# Tuning a nanobody against a YdhG-like protein

The target is a YdhG-like domain-containing protein from Lactobacillaceae, possibly a single domain of it.

Target sequence: MPSRVKVTDTNDYINKAAIAAQPILSTLAQLITSELLDFTAKIKWNLPFYEHDKQYVSIAAYQAHVSLSISADLDDATLTAAKTAGYATGQKRLNIGLDQPVPVALVRQVLQLIA

Starting nanobody (VHH): QVQLVETGGGLVQAGGSLRLSCAASGRTISNYYMAWFRQAPGTEREFVALITSGGSTEYADSVKGRFVISRDNDKNMAYLQMNSLKSEDTAIYYCGADDNGFVGLAHIPIDYDYWGQGTQVTVSS

Backbone model:
């Protein structure tokens, strides 16, 4: 089964990502470690994961965006906040376009859903 | 927004066949990657098969030659034909959908934005 490029830790993942994604990934990693103090960083499926008990958060770069993904569904308040601020979402993730700034307050709101 | 509903699961004898369907609504899936994942009790959700928007397919090694993924964009459907079923294929099967541009291969659950609720497949010996 094919897999993502092998990485050893979050910094290695970020350094191997597309240049446009690197500052977004770095900012997200900093926000995760500052907001979720009890979460432990690891690599899973060649992606950065941060885990505590059964909760997780992960970051991933795609062709046109970076995703912040969590173990819980985004609630209606967060979906509304993302829509108002102009950011796309999935059921469990916030997508940040490569040409968009990192929405720090919104990111913190997403992380609090699993804190 | 895309909603996905899986149907076609059930109880089947080893060696038998089932066809799963994934009905999409809300948006047409013509530009989406569609995938099937499965989860047995006590395990993480694992990749089974994907079909790209262009119709290219990929399979987990454990199902190659036995399972066939397909799509019907006019009906907004994806399918999984499962042949030569084994007891280890017993799981809840989930349909996933995503229109993102992937940098890597789309073989992990976190790559997909939308999921159905799943359909149970039970293979008896």
């Amino acid at each position: 089964m094919p897999s993502r490029v092998k990485v050893t830790d979050t910094n290695d993942y970020i350094n191997k990502a597309a240049i446009a994604a690197q500052p977004i990934l770095s900012t997200l990693a900093q926000l995760i470690t500052s907001e979720l103090l009890d979460f432990t960083a690891k690599i899973k499926w060649n992606l950065p994961f941060y885990e505590h008990d059964k909760q997780y958060v992960s970051i991933a770069a795609y062709q046109a965006h970076v995703s912040l993904s969590i173990s819980a569904d985004l609630d209606d308040a967060t979906l509304t906040a993302a829509k108002t601020a102009g950011y796309a979402t999935g059921q469990k993730r916030l997508n940040i376009g490569l040409d968009q700034p990192v929405p720090v307050a919104l990111v913190r709101q997403v992380l609090q859903l699993i804190a | 927004q895309v909603q996905l509903v899986e149907t076609g699961g059930g109880l089947v004898q080893a060696g038998g066949s089932l066809r799963l369907s994934c009905a999409a609504s809300g948006r047409t899936i013509s530009n989406y990657y569609m995938a099937w994942f499965r989860q047995a009790p006590g395990t993480e959700r694992e990749f089974v098969a994907l079909i790209t928007s262009g119709g290219s397919t990929e399979y987990a090694d454990s199902v190659k030659g036995r399972f066939v993924i397909s799509r019907d964009n006019d009906k907004n459907m994806a399918y999984l034909q499962m042949n030569s079923l084994k007891s280890e294929d017993t799981a809840i099967y989930y349909c996933g959908a995503d229109d993102n541009g992937f940098v890597g291969l789309a073989h992990i659950p976190i790559d997909y934005d939308y999921w159905g609720q799943g359909t149970q497949v039970t293979v008896s010996s």

Numbering is sequential along each chain and follows no antibody scheme. All structures and binding effects are computed, and would need testing at the bench.

The target site combines strand residues such as K44, L47, F49 and R93 with loop residues such as W45, Y62 and T89 to K92. The nanobody engages it mainly through CDR3, where F102 lies against target Y62, I108 and P109 against W45, and I110 against F49. Binder D98 and D113 form salt bridges with target R93, as does framework E44 with target K44.

Each variant is built on and compared with the template, the best design so far.

## 1. N31G/F102L/D111G

This variant's predicted binding underperforms the template. Binder N31, in CDR1, has no lasting target contact. In CDR3, F102 rests on target Y62, while D111 forms a salt bridge with target R4 and hydrogen bonds to Y62. The substitutions remove an aromatic ring and a charge, but the variant cannot be placed reliably, so the cause is unclear.

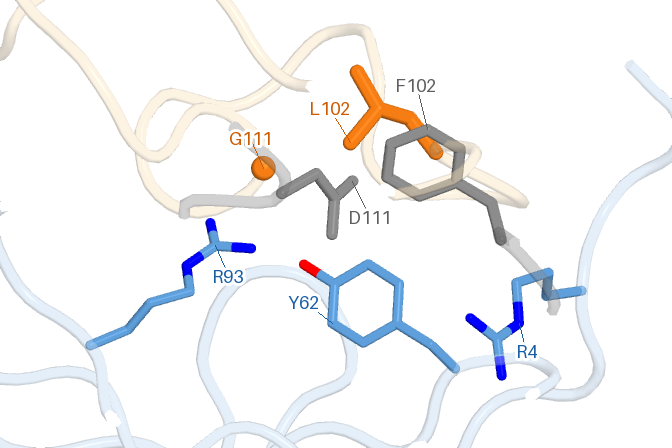
D111G and F102L near target R4, Y62 and R93, with old side chains gray, new ones orange and target residues blue. Each close-up shows one of several predicted models, with close polar atoms joined by dashes; the discussion ignores those that don't recur across predictions.

## 2. N100R/D111G

N100R/D111G is predicted to render the binder far less potent at binding the target. Binder N100 lies against target H65. Adding arginine there while removing D111 makes CDR3 more positive, which may suit a site bearing R4 and R93 poorly. No dependable model is available to check this.

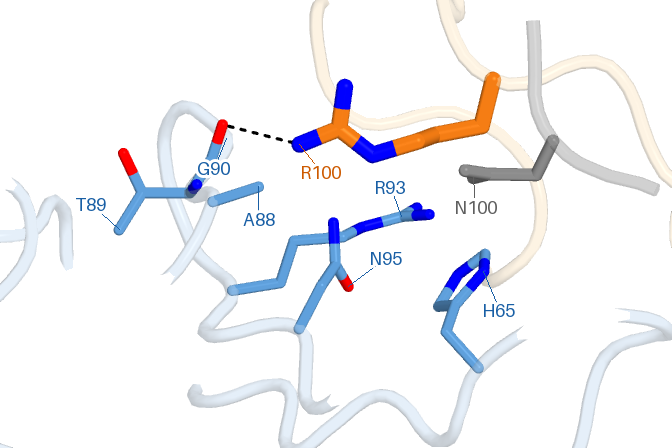
N100R with target H65, R93 and N95.

## 3. D111S/Y114R

Judged against the template, D111S/Y114R confers greatly diminished predicted binding. Serine cannot keep the salt bridge from D111 to target R4, and arginine replaces a CDR3 tyrosine that only grazes target T89 and Q91. Charge may again matter, although the variant's position on the target is uncertain.

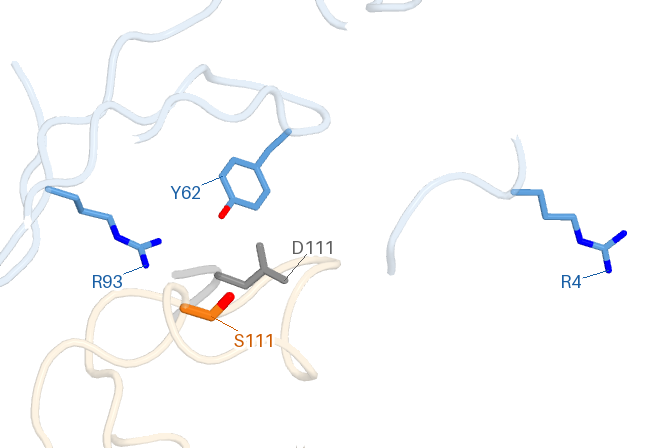
D111S with target R4, Y62 and R93.

## 4. I108L/Y114F

The I108L/Y114F variant's computed binding falls far below the template's. Binder I108 sits against target R4 and W45, and leucine moves its branch point one carbon outward. Phenylalanine merely drops the hydroxyl of Y114. The model settles on no clear binding mode, and the old contacts do not explain why such mild changes cost so much.

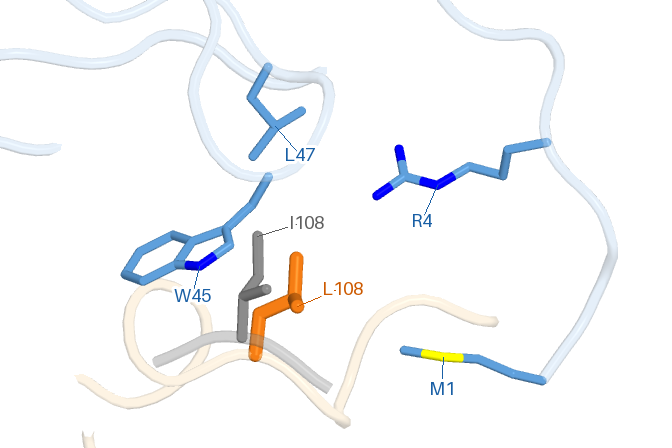
I108L with target R4, W45 and L47.

## 5. V103R/D113E

V103R/D113E is expected to make the binder much less potent. Binder V103 only brushes target Q63, but D113 lies against target G90, pairs with R93 and shares a backbone hydrogen bond with Q91. Glutamate keeps the charge but may be too long for this arrangement. Without a trustworthy structure, the added arginine remains a suspect too.

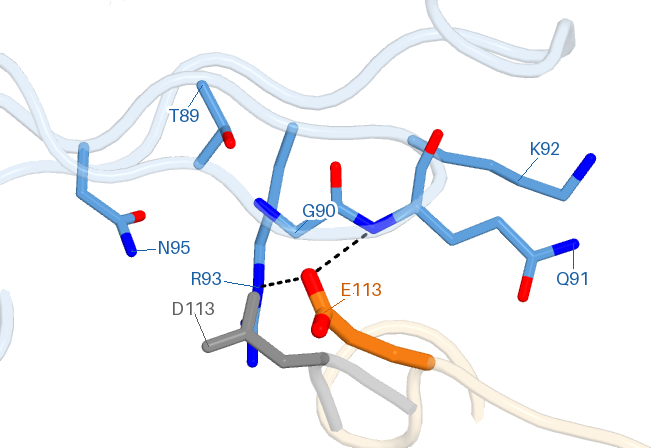
D113E with target G90, Q91, K92 and R93.

## 6. F102L

F102L alone confers diminished predicted binding. Binder F102 presses against target Y62, and the leucine variant has no well-defined placement. On this template, the smaller, nonaromatic side chain may support that contact less well. This substitution could also account for the loss in variant 1.

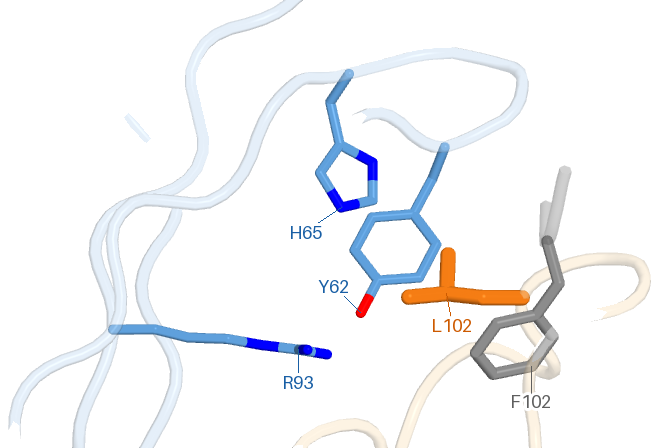
F102L with target Y62, H65 and R93.

## 7. Y112E/Y114Q

This variant's modelled binding trails the template by a wide margin. Both CDR3 tyrosines make only glancing contacts, Y112 with target R93 and Y114 with T89 and Q91. The new complex is unresolved, and those contacts explain little. The rings may help hold the loop in shape.

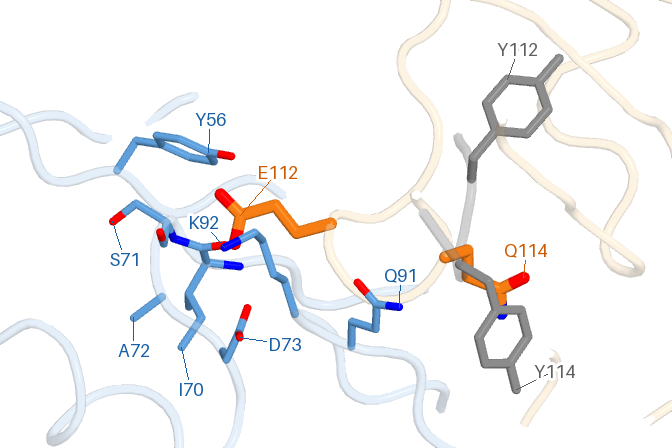
Y114Q and Y112E laid onto the earlier design's pose, with target Y56, Q91 and K92.

## 8. I108T/D111G

I108T/D111G is predicted to render the binder more potent, and this variant becomes the template. Threonine, branched like isoleucine but smaller, stays against target W45 and leaves R4. Position 111 gives up its side-chain contacts with target R4 and Y62, and its backbone now hydrogen bonds to R93.

Binder L105 and I110 both gain contact with target L47, while I110 leaves S69. Binder D113 trades its backbone-to-backbone bond with target Q91 for a side-chain bond to that backbone. A smaller residue and a flexible glycine may let CDR3 settle onto the hydrophobic patch. Since D111G also appears in two weaker variants, the credit belongs to the pair.

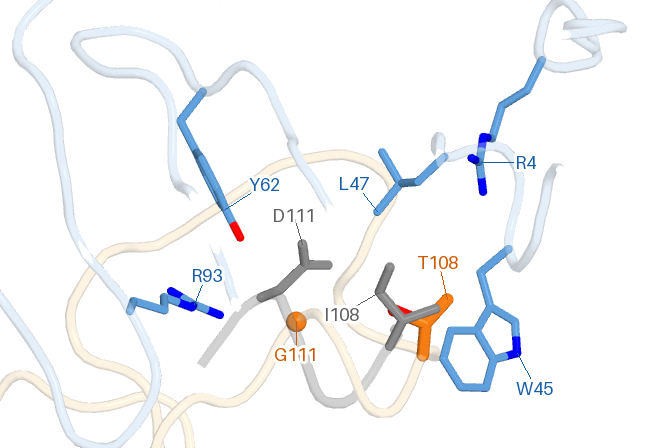
D111G and I108T with target R4, W45, L47, Y62 and R93.

## 9. L105R/D113N

Against the new template, L105R/D113N confers sharply diminished predicted binding. Binder L105 lies on target L47 and Y62, an awkward setting for a charge. D113 hydrogen bonds to the backbone of target Q91 and K92, and asparagine removes its negative charge beside R93. Either change could be responsible, as no reliable complex emerges.

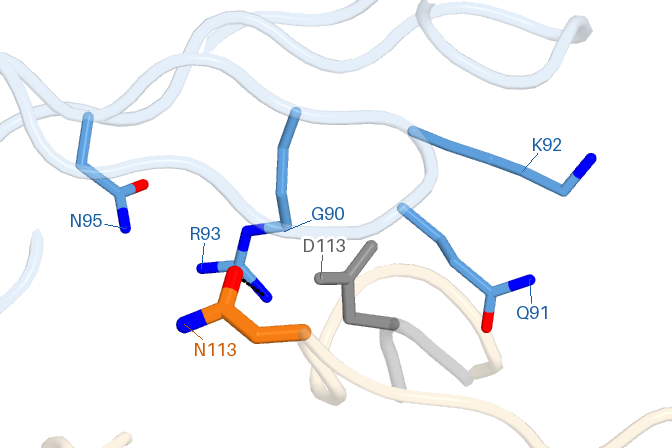
D113N with target G90, Q91, K92 and R93.

## 10. G104S/I110F

The G104S/I110F variant greatly underperforms the template in predicted binding. Binder G104 just skims target R4, whereas I110 nestles among target W45, L47 and F49 and bonds through its backbone to R93. Phenylalanine may be too bulky there, or serine may restrict the loop. The modelled placement is too uncertain to decide.

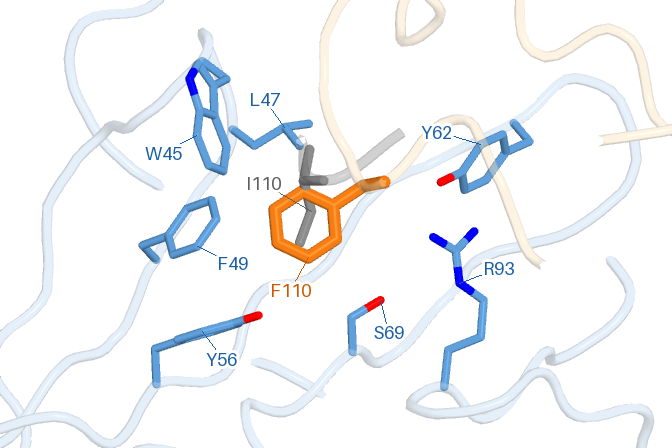
I110F with target W45, L47, F49 and R93.

## 11. I110F/D113E

I110F/D113E is expected to leave the binder far less potent. It enlarges two closely engaged side chains, one in the target's W45, L47 and F49 patch and one against its G90 to K92 loop. No convincing binding mode is found. Both substitutions have appeared in earlier losses, suggesting little spare room, though neither is tested alone.

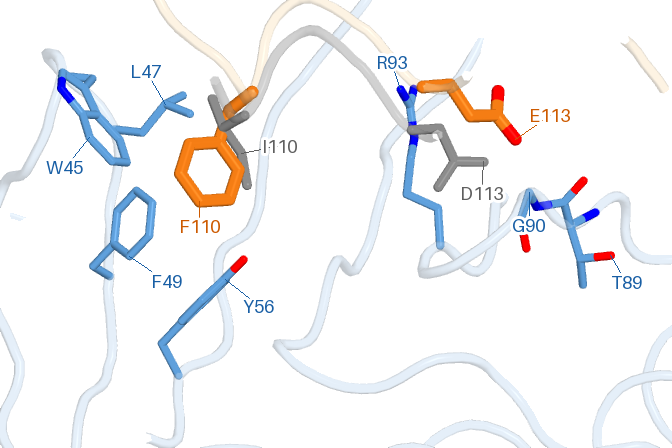
I110F and D113E with target W45, L47, F49, G90 and R93.

## 12. F102L/V103L/G104E

Judged against the template, F102L/V103L/G104E confers improved predicted binding, and all three substitutions are carried forward. Leucine keeps position 102 against target Y62, and position 103 still makes no persistent target contact. E104 now lies against target R4, where a negative charge is plausibly welcome, although no salt bridge is seen. The backbone bond from binder G111 to target R93 is lost.

F102L lowered predicted binding on the starting design, so its effect may depend on the surrounding loop, or its partners may outweigh its cost.

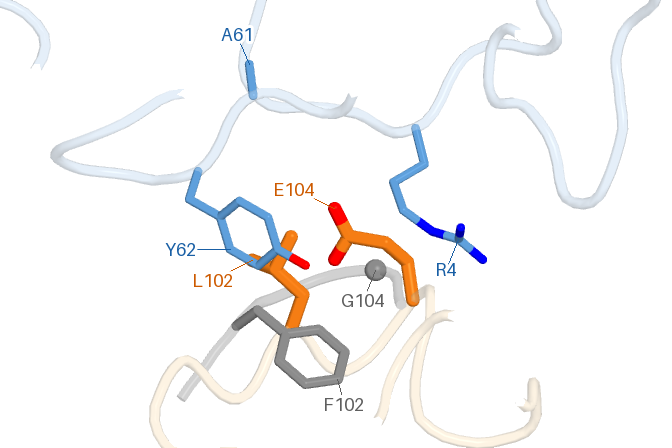
F102L and G104E with target R4, A61 and Y62.

## 13. L102F/Y112L/Y114N

This variant's computed binding is far weaker than the template's. The restored F102 still meets target Y62, but L112 loses the tyrosine's faint contact with target R93. Y114 has come to rest on target G90 and Q91, whereas asparagine only just reaches Q91.

Binder L105 gains contact with target Y62, N100 loses it, and I110 loses its backbone bond to R93. As in variant 7, removing both tyrosines may unsettle this end of CDR3.

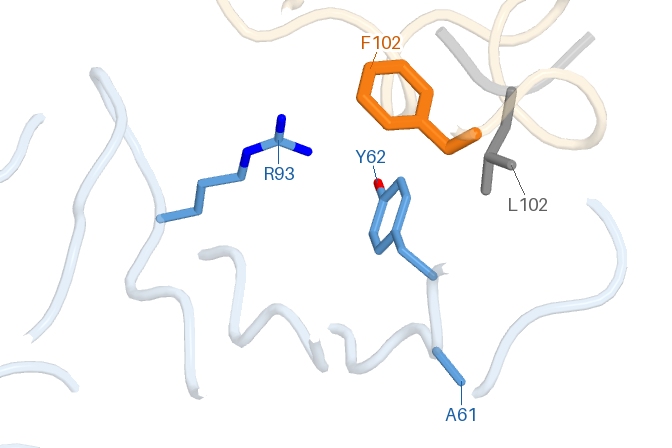
L102F with target A61, Y62 and R93.

## 14. L105M/G111K/Y114N

L105M/G111K/Y114N is predicted to render the binder much less potent. M105 extends from target L47 to A60 and Y62. K111 lies against target Y62, where glycine only grazed R93, and N114 swaps the tyrosine's packing for a hydrogen bond to target Q91.

The whole binder shifts. Its Q1 reaches target Q91 and its E104 reaches Y62 and Q63, but N100 and L102 leave Y62, and D113 leaves G90. The new contacts apparently do not compensate for the displaced ones.

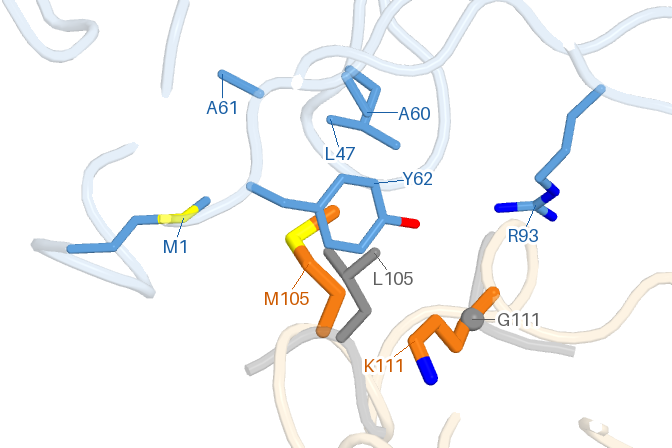
L105M and G111K, with the old binder laid onto the new pose, near target L47, A60, Y62 and R93.

## 15. L105F/D113E

Relative to the template, L105F/D113E confers greatly reduced modelled binding. A rigid ring replaces the leucine on target L47, and a longer acid replaces the aspartate bonded to the target's Q91 and K92 backbone. The variant cannot be positioned with confidence, but its outcome matches the earlier ones containing D113E.

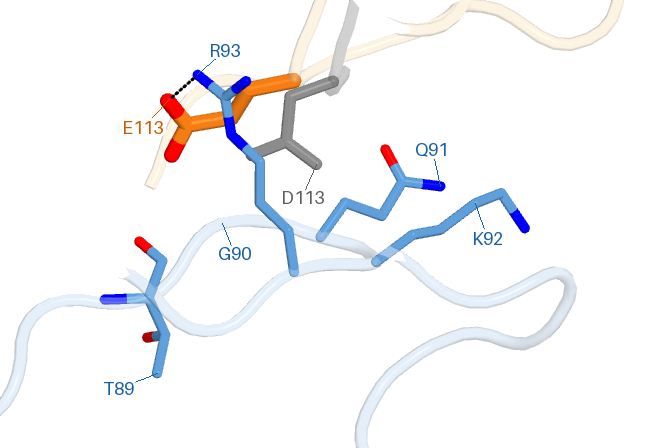
D113E beside target T89 to R93.

## 16. L102V/Y112T/D113E

The L102V/Y112T/D113E variant falls well short of the template in predicted binding. Valine shortens the side chain facing target Y62, threonine removes the ring near R93, and glutamate again lengthens position 113. With no reliable structure, D113E is a recurring suspect rather than an established cause.

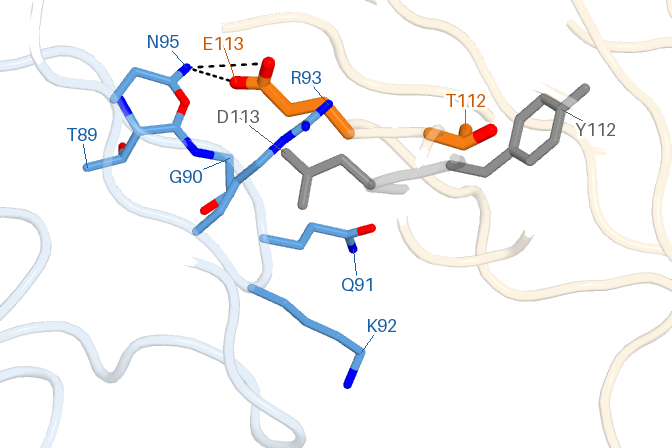
D113E and Y112T with target G90, Q91, K92 and R93.

## 17. T108M/G111S/D113K

T108M/G111S/D113K is expected to make the binder far less potent. Methionine adds length against target W45, and serine limits backbone freedom near R93. Lysine reverses the charge at 113 beside that same arginine, and cannot accept hydrogen bonds from the target backbone as aspartate can. These explanations are tentative because the complex is poorly defined.

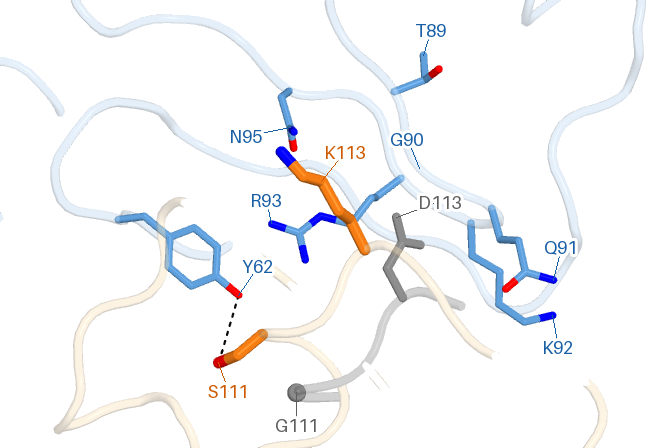
D113K and G111S with target Y62, Q91, K92 and R93.

## 18. G101I

Judged against the template, G101I confers greatly improved predicted binding and is kept. Neither glycine nor isoleucine at this CDR3 position holds a contact with the target here. Elsewhere, binder G111 regains its backbone bond to target R93, and N100 leaves Y62. The contacts alone do not explain so large a gain. Isoleucine restricts the backbone far more than glycine does, so it may stabilize the loop's bound shape.

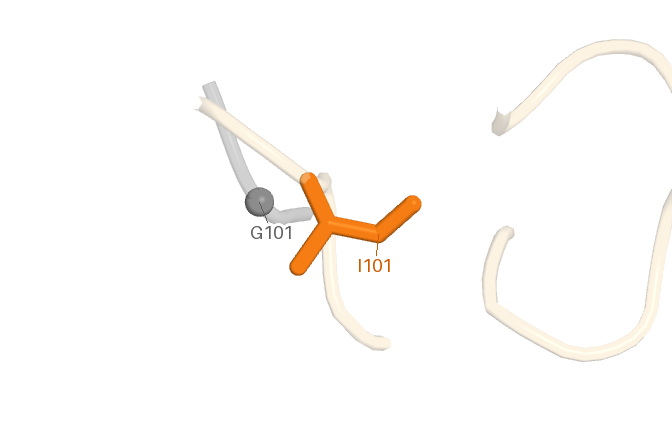
G101I, with no target residue close enough to be drawn.

## What the predictions favor

The best design is variant 18, which carries G101I/F102L/V103L/G104E/I108T/D111G. It is predicted to bind far better than the starting nanobody, and its interface is modelled with confidence.

Final sequence: QVQLVETGGGLVQAGGSLRLSCAASGRTISNYYMAWFRQAPGTEREFVALITSGGSTEYADSVKGRFVISRDNDKNMAYLQMNSLKSEDTAIYYCGADDNILLELAHTPIGYDYWGQGTQVTVSS

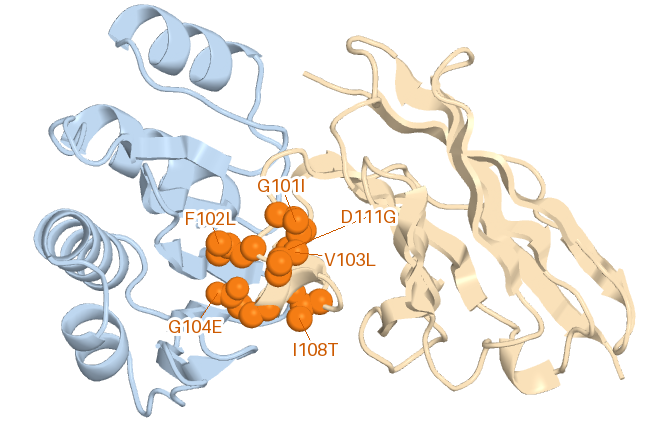
The final complex, with the target pale blue, the binder pale orange and the side chains that differ from the start as orange spheres.

The predictions favor compact, largely nonpolar side chains on the target's hydrophobic patch. Binder L105 covers target L47, T108 and P109 meet W45, and I110 contacts W45, L47, F49 and Y56. Nearby, binder L102 rests on target Y62.

The target's G90 to R93 stretch calls for hydrogen-bond partners and negative charge. Binder D98 pairs with R93, which also bonds to the backbone of I110 and G111. Binder D113 bonds to the Q91 and K92 backbone, and Y114 lies over G90 and Q91. From the framework, Q1 and W115 add hydrogen bonds to this stretch, while E44 pairs with target K44.

Loop shape appears to matter too. Isoleucine at 101 is the only gain traced to a single substitution, while glycine at 111 and glutamate at 104 are favored in combination with other changes.

The predictions argue against replacing D113, even with glutamate, or changing Y112 or Y114. They also disfavor bulkier residues at 105 and 110, and new arginines or lysines in CDR3. All of these changes come paired with others, so they are patterns to avoid rather than individually established penalties.